Side-Chain Swaps in a Minibinder Against a Bacillales Acyltransferase

The target was an acyltransferase from Bacillales.

Target sequence: MNFKNLLDITLGPRRIFHVTECSICGFEETYYKEPETMEFIGRACANCHSIQRFNFNKSKKDFKD

Starting binder sequence: SMFIEQIRPLDDRYMAKLAVKTDKEAEKVAKILEKEIIKKLRKKYGAKVEMIKDGDEIEVYIDNAKAFMEFLYFVKRLMDQ

Predicted structure:
């Protein structure tokens, strides 16, 4: 399973913001920002491949329509 | 009108949670997924696929890594339409 492809599918364009301990597997979990707006868009762990997209305000950017 | 909200590996399978704009649209998406990809993945890989629609969210569980990736690429194509 290709982790980069998973990130591309779920988060799209992204910039690393912060790295902390993954609550699932104990390895590193990376937090990402959207490059244009600098809003937090999600987090992911390259070791266990868990990915969570944030949807704080259900903005139009979260729906491609 | 939808995006992939969560991907979570579990002990025996993989989960994807899809967020859809409305409950009505989620119902349409679930039907498309069953007809166009889920039945094919069961045949092609012998995969166990479970789909749960809860309002405007759809959870899909697949017990085969290759089937799961193919599912995600199908969802990506659907999102890009």
């Amino acid at each position: 399973m290709n982790f980069k492809n998973l990130l591309d599918i779920t988060l799209g364009p992204r910039r690393i913001f912060h790295v902390t301990e993954c609550s699932i597997c104990g390895f590193e979990e990376t937090y990402y920002k959207e490059p244009e707006t600098m809003e937090f868009i999600g987090r992911a762990c390259a070791n266990c491949h868990s990915i969570q997209r944030f949807n704080f305000n259900k903005s139009k950017k979260d729906f491609k329509d | 009108s939808m995006f992939i909200e969560q991907i979570r590996p579990l002990d025996d399978r993989y989960m994807a949670k899809l967020a859809v704009k409305t409950d009505k649209e989620a119902e349409k998406v679930a039907k498309i997924l069953e007809k166009e990809i889920i039945k094919k993945l069961r045949k092609k890989y012998g995969a166990k696929v479970e789909m749960i629609k809860d309002g405007d969210e759809i959870e899909v569980y697949i017990d085969n890594a290759k089937a799961f990736m193919e599912f995600l690429y199908f969802v990506k194509r659907l999102m890009d339409q």

All structures and binding outcomes below were computed, and none rested on experimental measurement.

1. The first trial made the binder swaps I7→V, R8→K and L72→I. In the first strand, I7 had packed against target L6, T10 and I51, and R8 had grazed target I24; in the second helix, L72 had only brushed target L6 and I9. Bearing these swaps, the binder was predicted to bind more strongly, and it became the best design so far. V7 lost target T10, but I72 settled against target L6 and I9, suggesting a better hydrophobic fit, although no swap was tested alone.

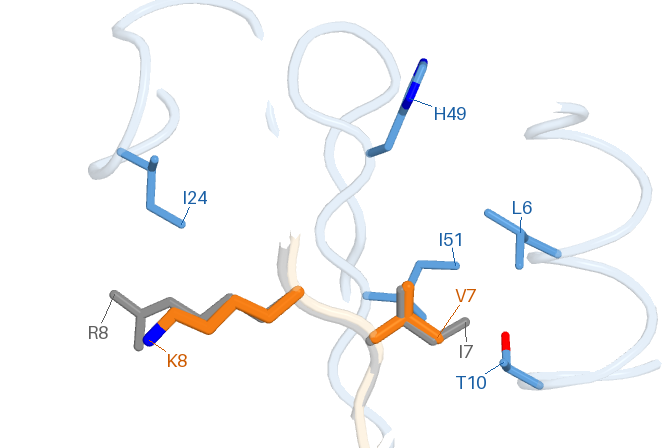
I7→V and R8→K near target L6, T10, I24 and I51, with old side chains gray, new ones orange and target residues blue. Only one of the repeated predictions is pictured each time, with dashes for its possible hydrogen bonds; only those that persist from model to model count as bonds in the text.

2. E5→I and I72→M changed a strand residue backbone-bonded to target R53 and the helix contact with target L6 and I9. The pair was expected to weaken the complex and was dropped. The binder shifted, I5 kept the backbone bond, and M72 exchanged target L6 for T10. Flexible methionine may have fitted this patch less snugly.

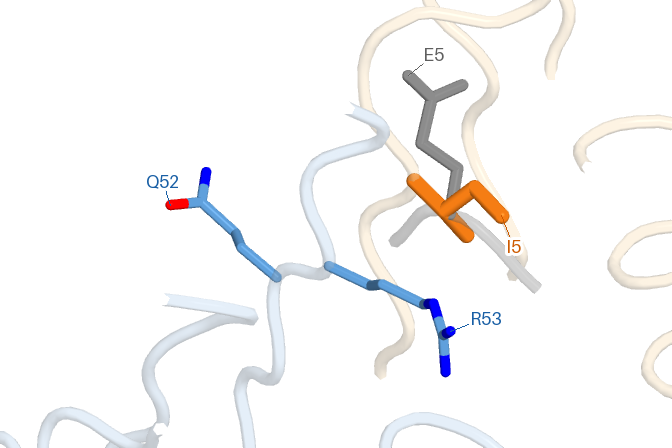
E5→I beside target Q52 and R53.

3. F3→P, V7→A and M69→F replaced residues that lay, respectively, against target R53, against L6 and I51, and against M1, N2 and L6. Set against the best design so far, the variant was a far weaker predicted binder. No reliable pose emerged, but proline could have disrupted the strand and alanine left a cavity.

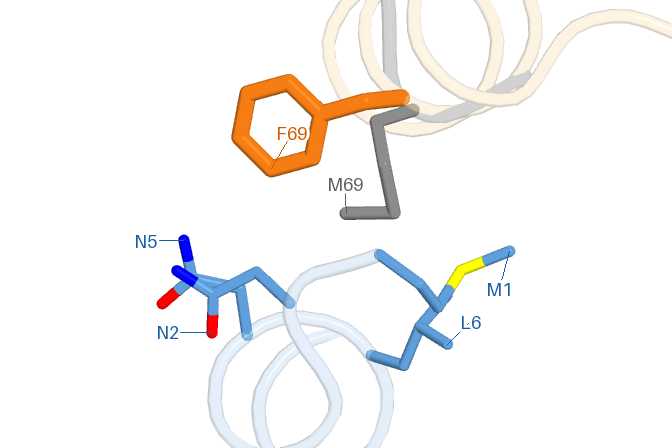
M69→F, laid onto the earlier pose, near target M1, N2, N5 and L6.

4. D11→P altered a loop residue with no lasting target contact. Computationally, the variant bound comparably to the best design so far and was not adopted. Proline made no lasting contact either, which probably explained the tolerance.

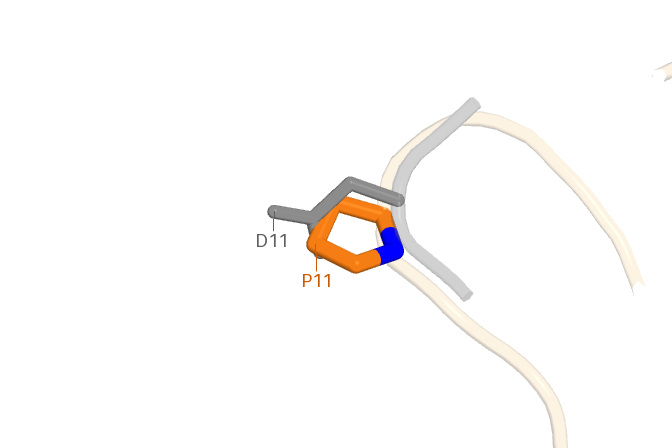
D11→P, with no target residue close enough to draw.

5. Q6→T, F68→V and Y73→H came next. Q6 had hydrogen-bonded to target Q52; on the helix, F68 had touched target M1, and Y73 target N5 and I9. Together the swaps probably impaired binding severely. The complex could not be modelled with confidence, though shrinking two aromatic residues plausibly cost hydrophobic packing.

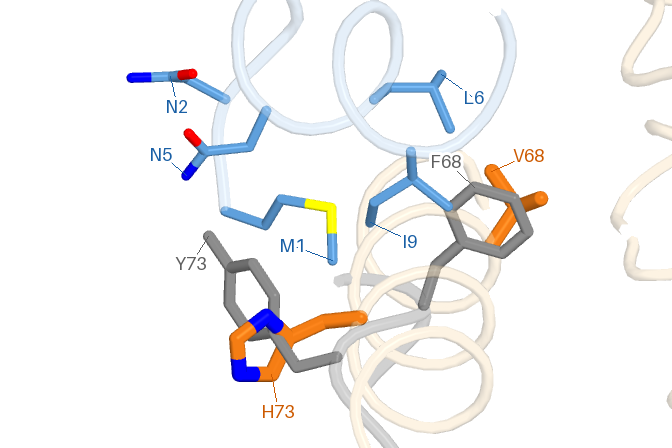
Y73→H and F68→V near target M1, N5, L6 and I9.

6. F3→M, V7→S and Y14→E changed the first strand's contacts with target R53, L6 and I51, and the second strand's contact with target M1. The variant's engagement with the target likely faded sharply. No trustworthy pose was obtained; polar serine and charged glutamate presumably suited the nonpolar target side chains poorly.

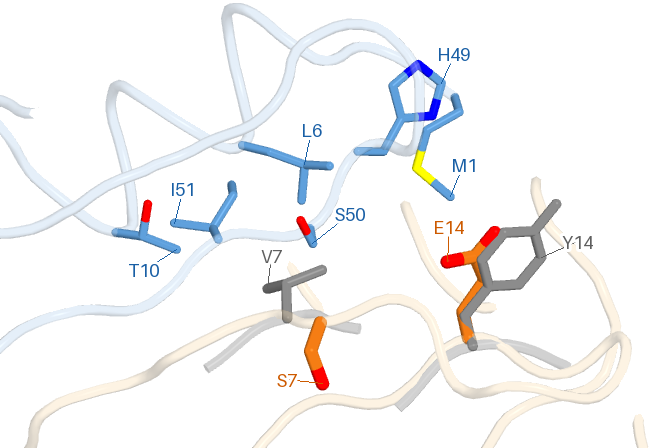
V7→S and Y14→E, laid onto the earlier pose, near target M1, L6, T10 and I51.

7. E5→L replaced the glutamate whose backbone bonded to target R53. Bearing this swap, the binder was predicted to bind far more strongly, and it became the best design so far. The bond persisted while the pose shifted: binder F3 gained a backbone bond to target N55, I4 moved from target T10 to F54, and Q6 switched its hydrogen bond from target Q52 to S50. Leucine seemed to act indirectly, by favoring longer strand pairing. The same rearrangement had not sufficed in trial 2, where isoleucine or the accompanying M72 may have offset it.

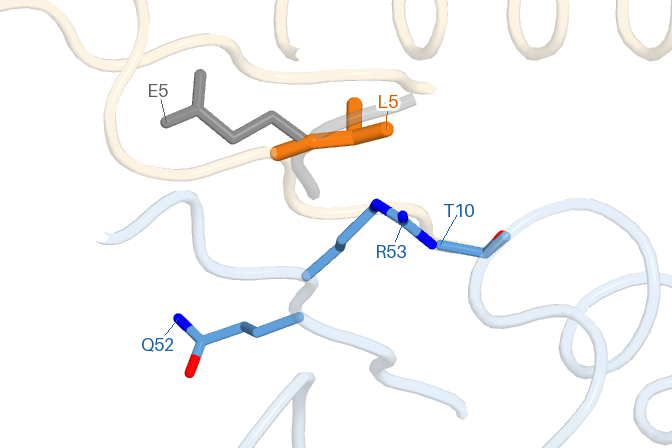
E5→L near target T10, Q52 and R53.

8. F3→H, V7→L and P9→V all fell in the first strand. F3 had paired with target N55, V7 had rested on target L6 and T10, and P9 on target L6 and H49. The swaps were expected to weaken the complex greatly. Without a dependable pose, crowding by the larger leucine remained only a possibility.

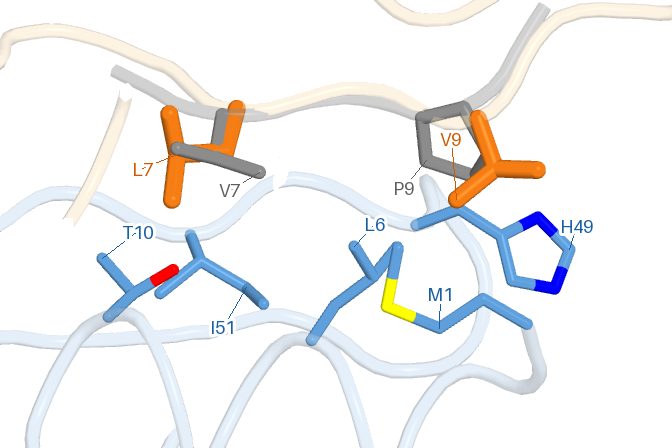
V7→L and P9→V, laid onto the earlier pose, near target L6, T10, H49 and I51.

9. F3→Y and Q6→T changed the backbone partner of target N55 and a glutamine that contacted target S50 and Q52. This variant was a stronger predicted binder and became the best design so far. Y3 kept the backbone bond, lay against target R53 and N55, and hydrogen-bonded to R53, while T6 hydrogen-bonded to target Q52. Both the tyrosine hydroxyl and threonine's preference for strands may have helped; the loss in trial 5 then perhaps reflected its helix swaps.

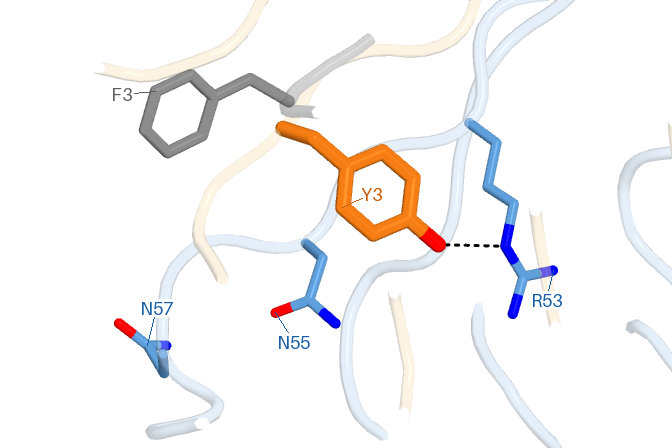
F3→Y near target R53, N55 and N57.

10. Y3→F and V7→I restored two starting residues, where Y3 had engaged target R53 and N55, and V7 target L6 and T10. Computationally, the variant bound very unfavorably compared with the best design so far. F3 lost target R53 and leaned on K58, while I7 traded packing with target T10 for I51. Either the missing hydroxyl or the added bulk could have been responsible.

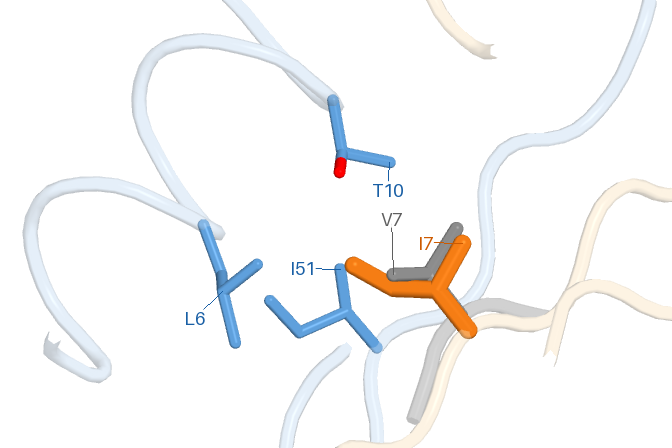
V7→I among target L6, T10 and I51.

11. V7→I and K8→R replaced the same valine and a lysine that skimmed target C48 and H49. The pair probably impaired binding greatly. I7 reached target L6, T10 and I51, and binder M69 gained contacts, but binder P9, Y14 and F68 lost interactions with target L6, M1 and I9, respectively. Taken with trial 10, this suggested that isoleucine was too large here, although it was never isolated.

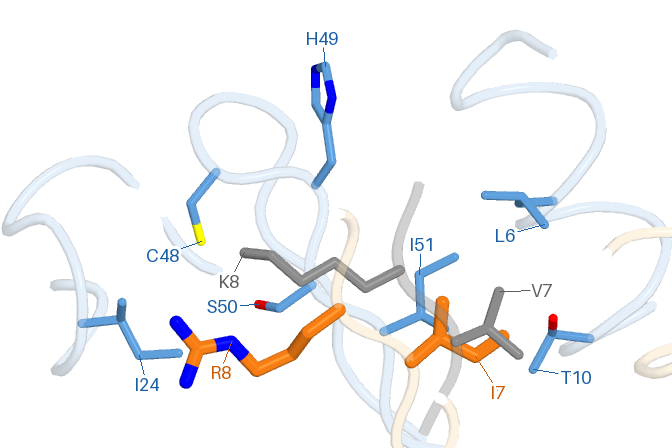
V7→I and K8→R near target L6, T10, I24, S50 and I51.

12. T6→Q reverted the threonine hydrogen-bonded to target Q52. The variant's engagement likely fell steeply. Glutamine also bonded to Q52, but the binder shifted, Y3 losing its backbone bond to target N55 and I4 leaving target Q52 and F54. Threonine's value therefore seemed to lie in its β-branched shape, which could steady the strand.

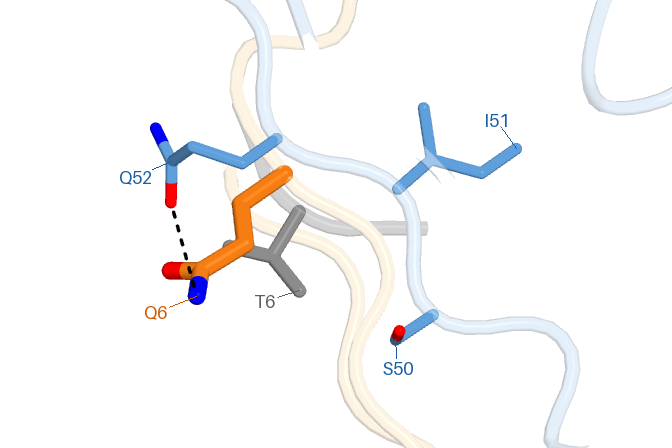
T6→Q beside target S50, I51 and Q52.

13. P9→Y, I32→F and D80→E were combined. P9 had touched target L6 and H49, I32 in the first helix had no stable partner, and D80 had formed a salt bridge with target R53 and a hydrogen bond with N55. Bearing these swaps, the binder was predicted to bind far less strongly. Y9 and E80 made only glancing contacts, and F32 no steady one. Keeping the negative charge was apparently not enough to preserve the salt bridge.

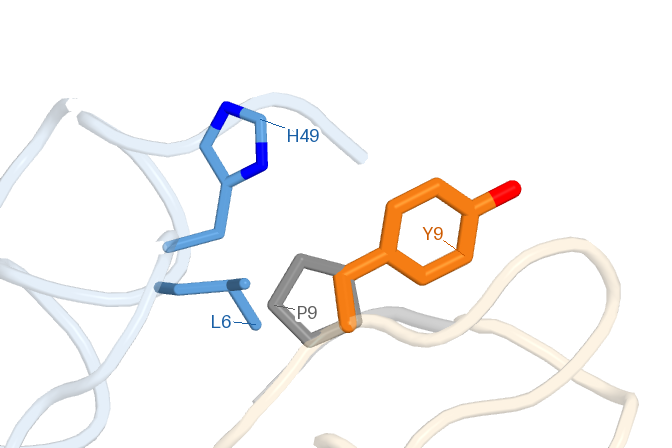
P9→Y near target L6 and H49.

14. L5→E returned glutamate to the position paired with the backbone of target R53. It was expected to weaken the complex greatly. That bond survived, but binder Y3 lost its backbone bond to target N55, and I4 slid from target F54 back to T10. This reversal of trial 7 supported the inference that leucine favored the more fully paired pose.

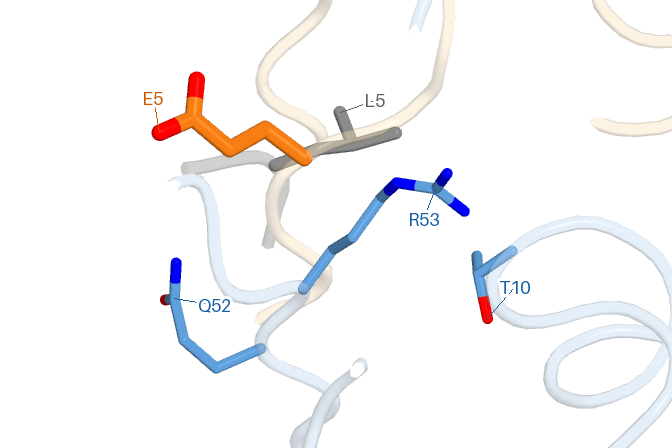
L5→E near target T10, Q52 and R53.

15. K8→N replaced the lysine lying loosely by target C48 and H49. Set against the best design so far, the variant was a weaker predicted binder. N8 hydrogen-bonded to the backbone of target H49 and touched S50, while binder I4 and F68 lost target Q52 and M1, respectively. The contacts did not clearly explain the result.

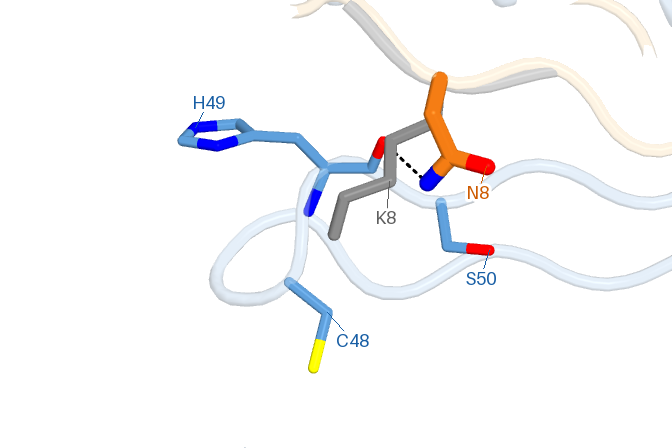
K8→N beside target C48, H49 and S50.

16. P9→G, D80→W and Q81→I changed the proline on target L6 and H49, the aspartate bonded to target R53 and N55, and a terminal residue grazing target K60 and F63. Computationally, the variant bound unfavorably compared with the best design so far. G9 gained a backbone bond to target H49 and I81 met target R53, but W80 found no stable partner. Losing the salt bridge may have outweighed the gains.

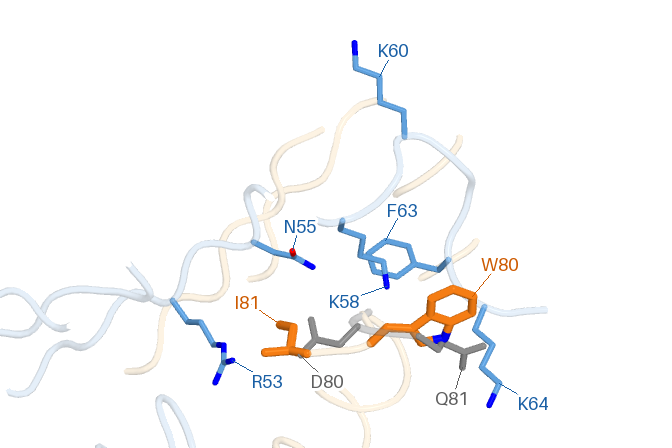
D80→W and Q81→I near target R53, N55, K60 and F63.

17. L5→T, T6→I and K76→R altered the strand partners of target R53 and Q52, and a helix lysine that bonded to the backbone of target I9 and lay against R53. The swaps probably impaired binding severely. T5 and I6 scarcely reached target I51 and Q52, and binder I4 took over the backbone bond to target R53, suggesting a slipped strand register. R76 retained both the bond to target I9 and the like charge near R53.

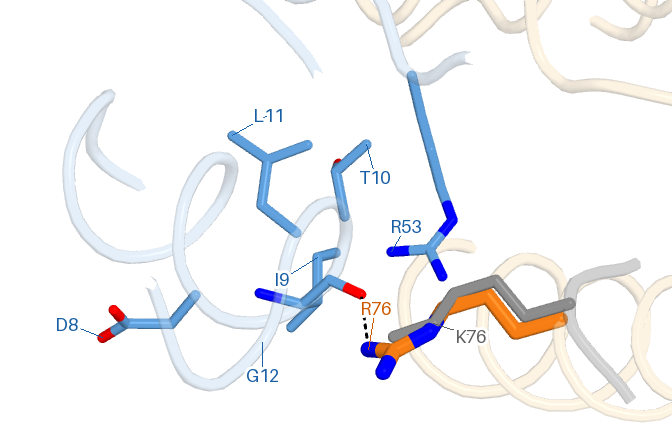
K76→R near target I9, T10 and R53.

The best design overall came from trial 9. It carried F3→Y, E5→L, Q6→T, I7→V, R8→K and L72→I, and was predicted to bind far more strongly than the starting binder.

Final binder sequence: SMYILTVKPLDDRYMAKLAVKTDKEAEKVAKILEKEIIKKLRKKYGAKVEMIKDGDEIEVYIDNAKAFMEFIYFVKRLMDQ

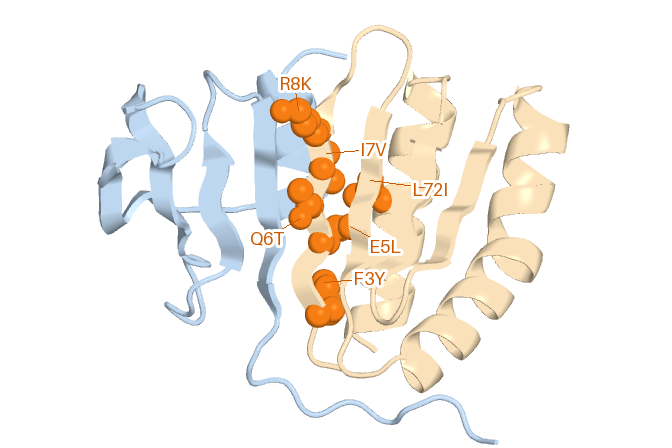
The final complex, with the target pale blue, the binder pale orange and side chains differing from the start as orange spheres.

The predictions favored a binder strand whose positions 3, 5 and 7 paired with the backbones of target N55, R53 and I51. Leucine at 5 and threonine at 6 had the clearest support, and lysine was preferred to asparagine at 8. Tyrosine at 3, compact valine at 7 and proline at 9 were supported only by combined swaps. So were the nonpolar and aromatic binder residues Y14, F68, M69, I72 and Y73, which covered target M1, L6 and I9, and the short acidic D80 facing target R53. The predictions argued against glutamate at 5, glutamine at 6 and, less directly, resizing position 7 or shrinking the helix aromatics. Added local contacts did not appear to compensate for disturbed strand pairing.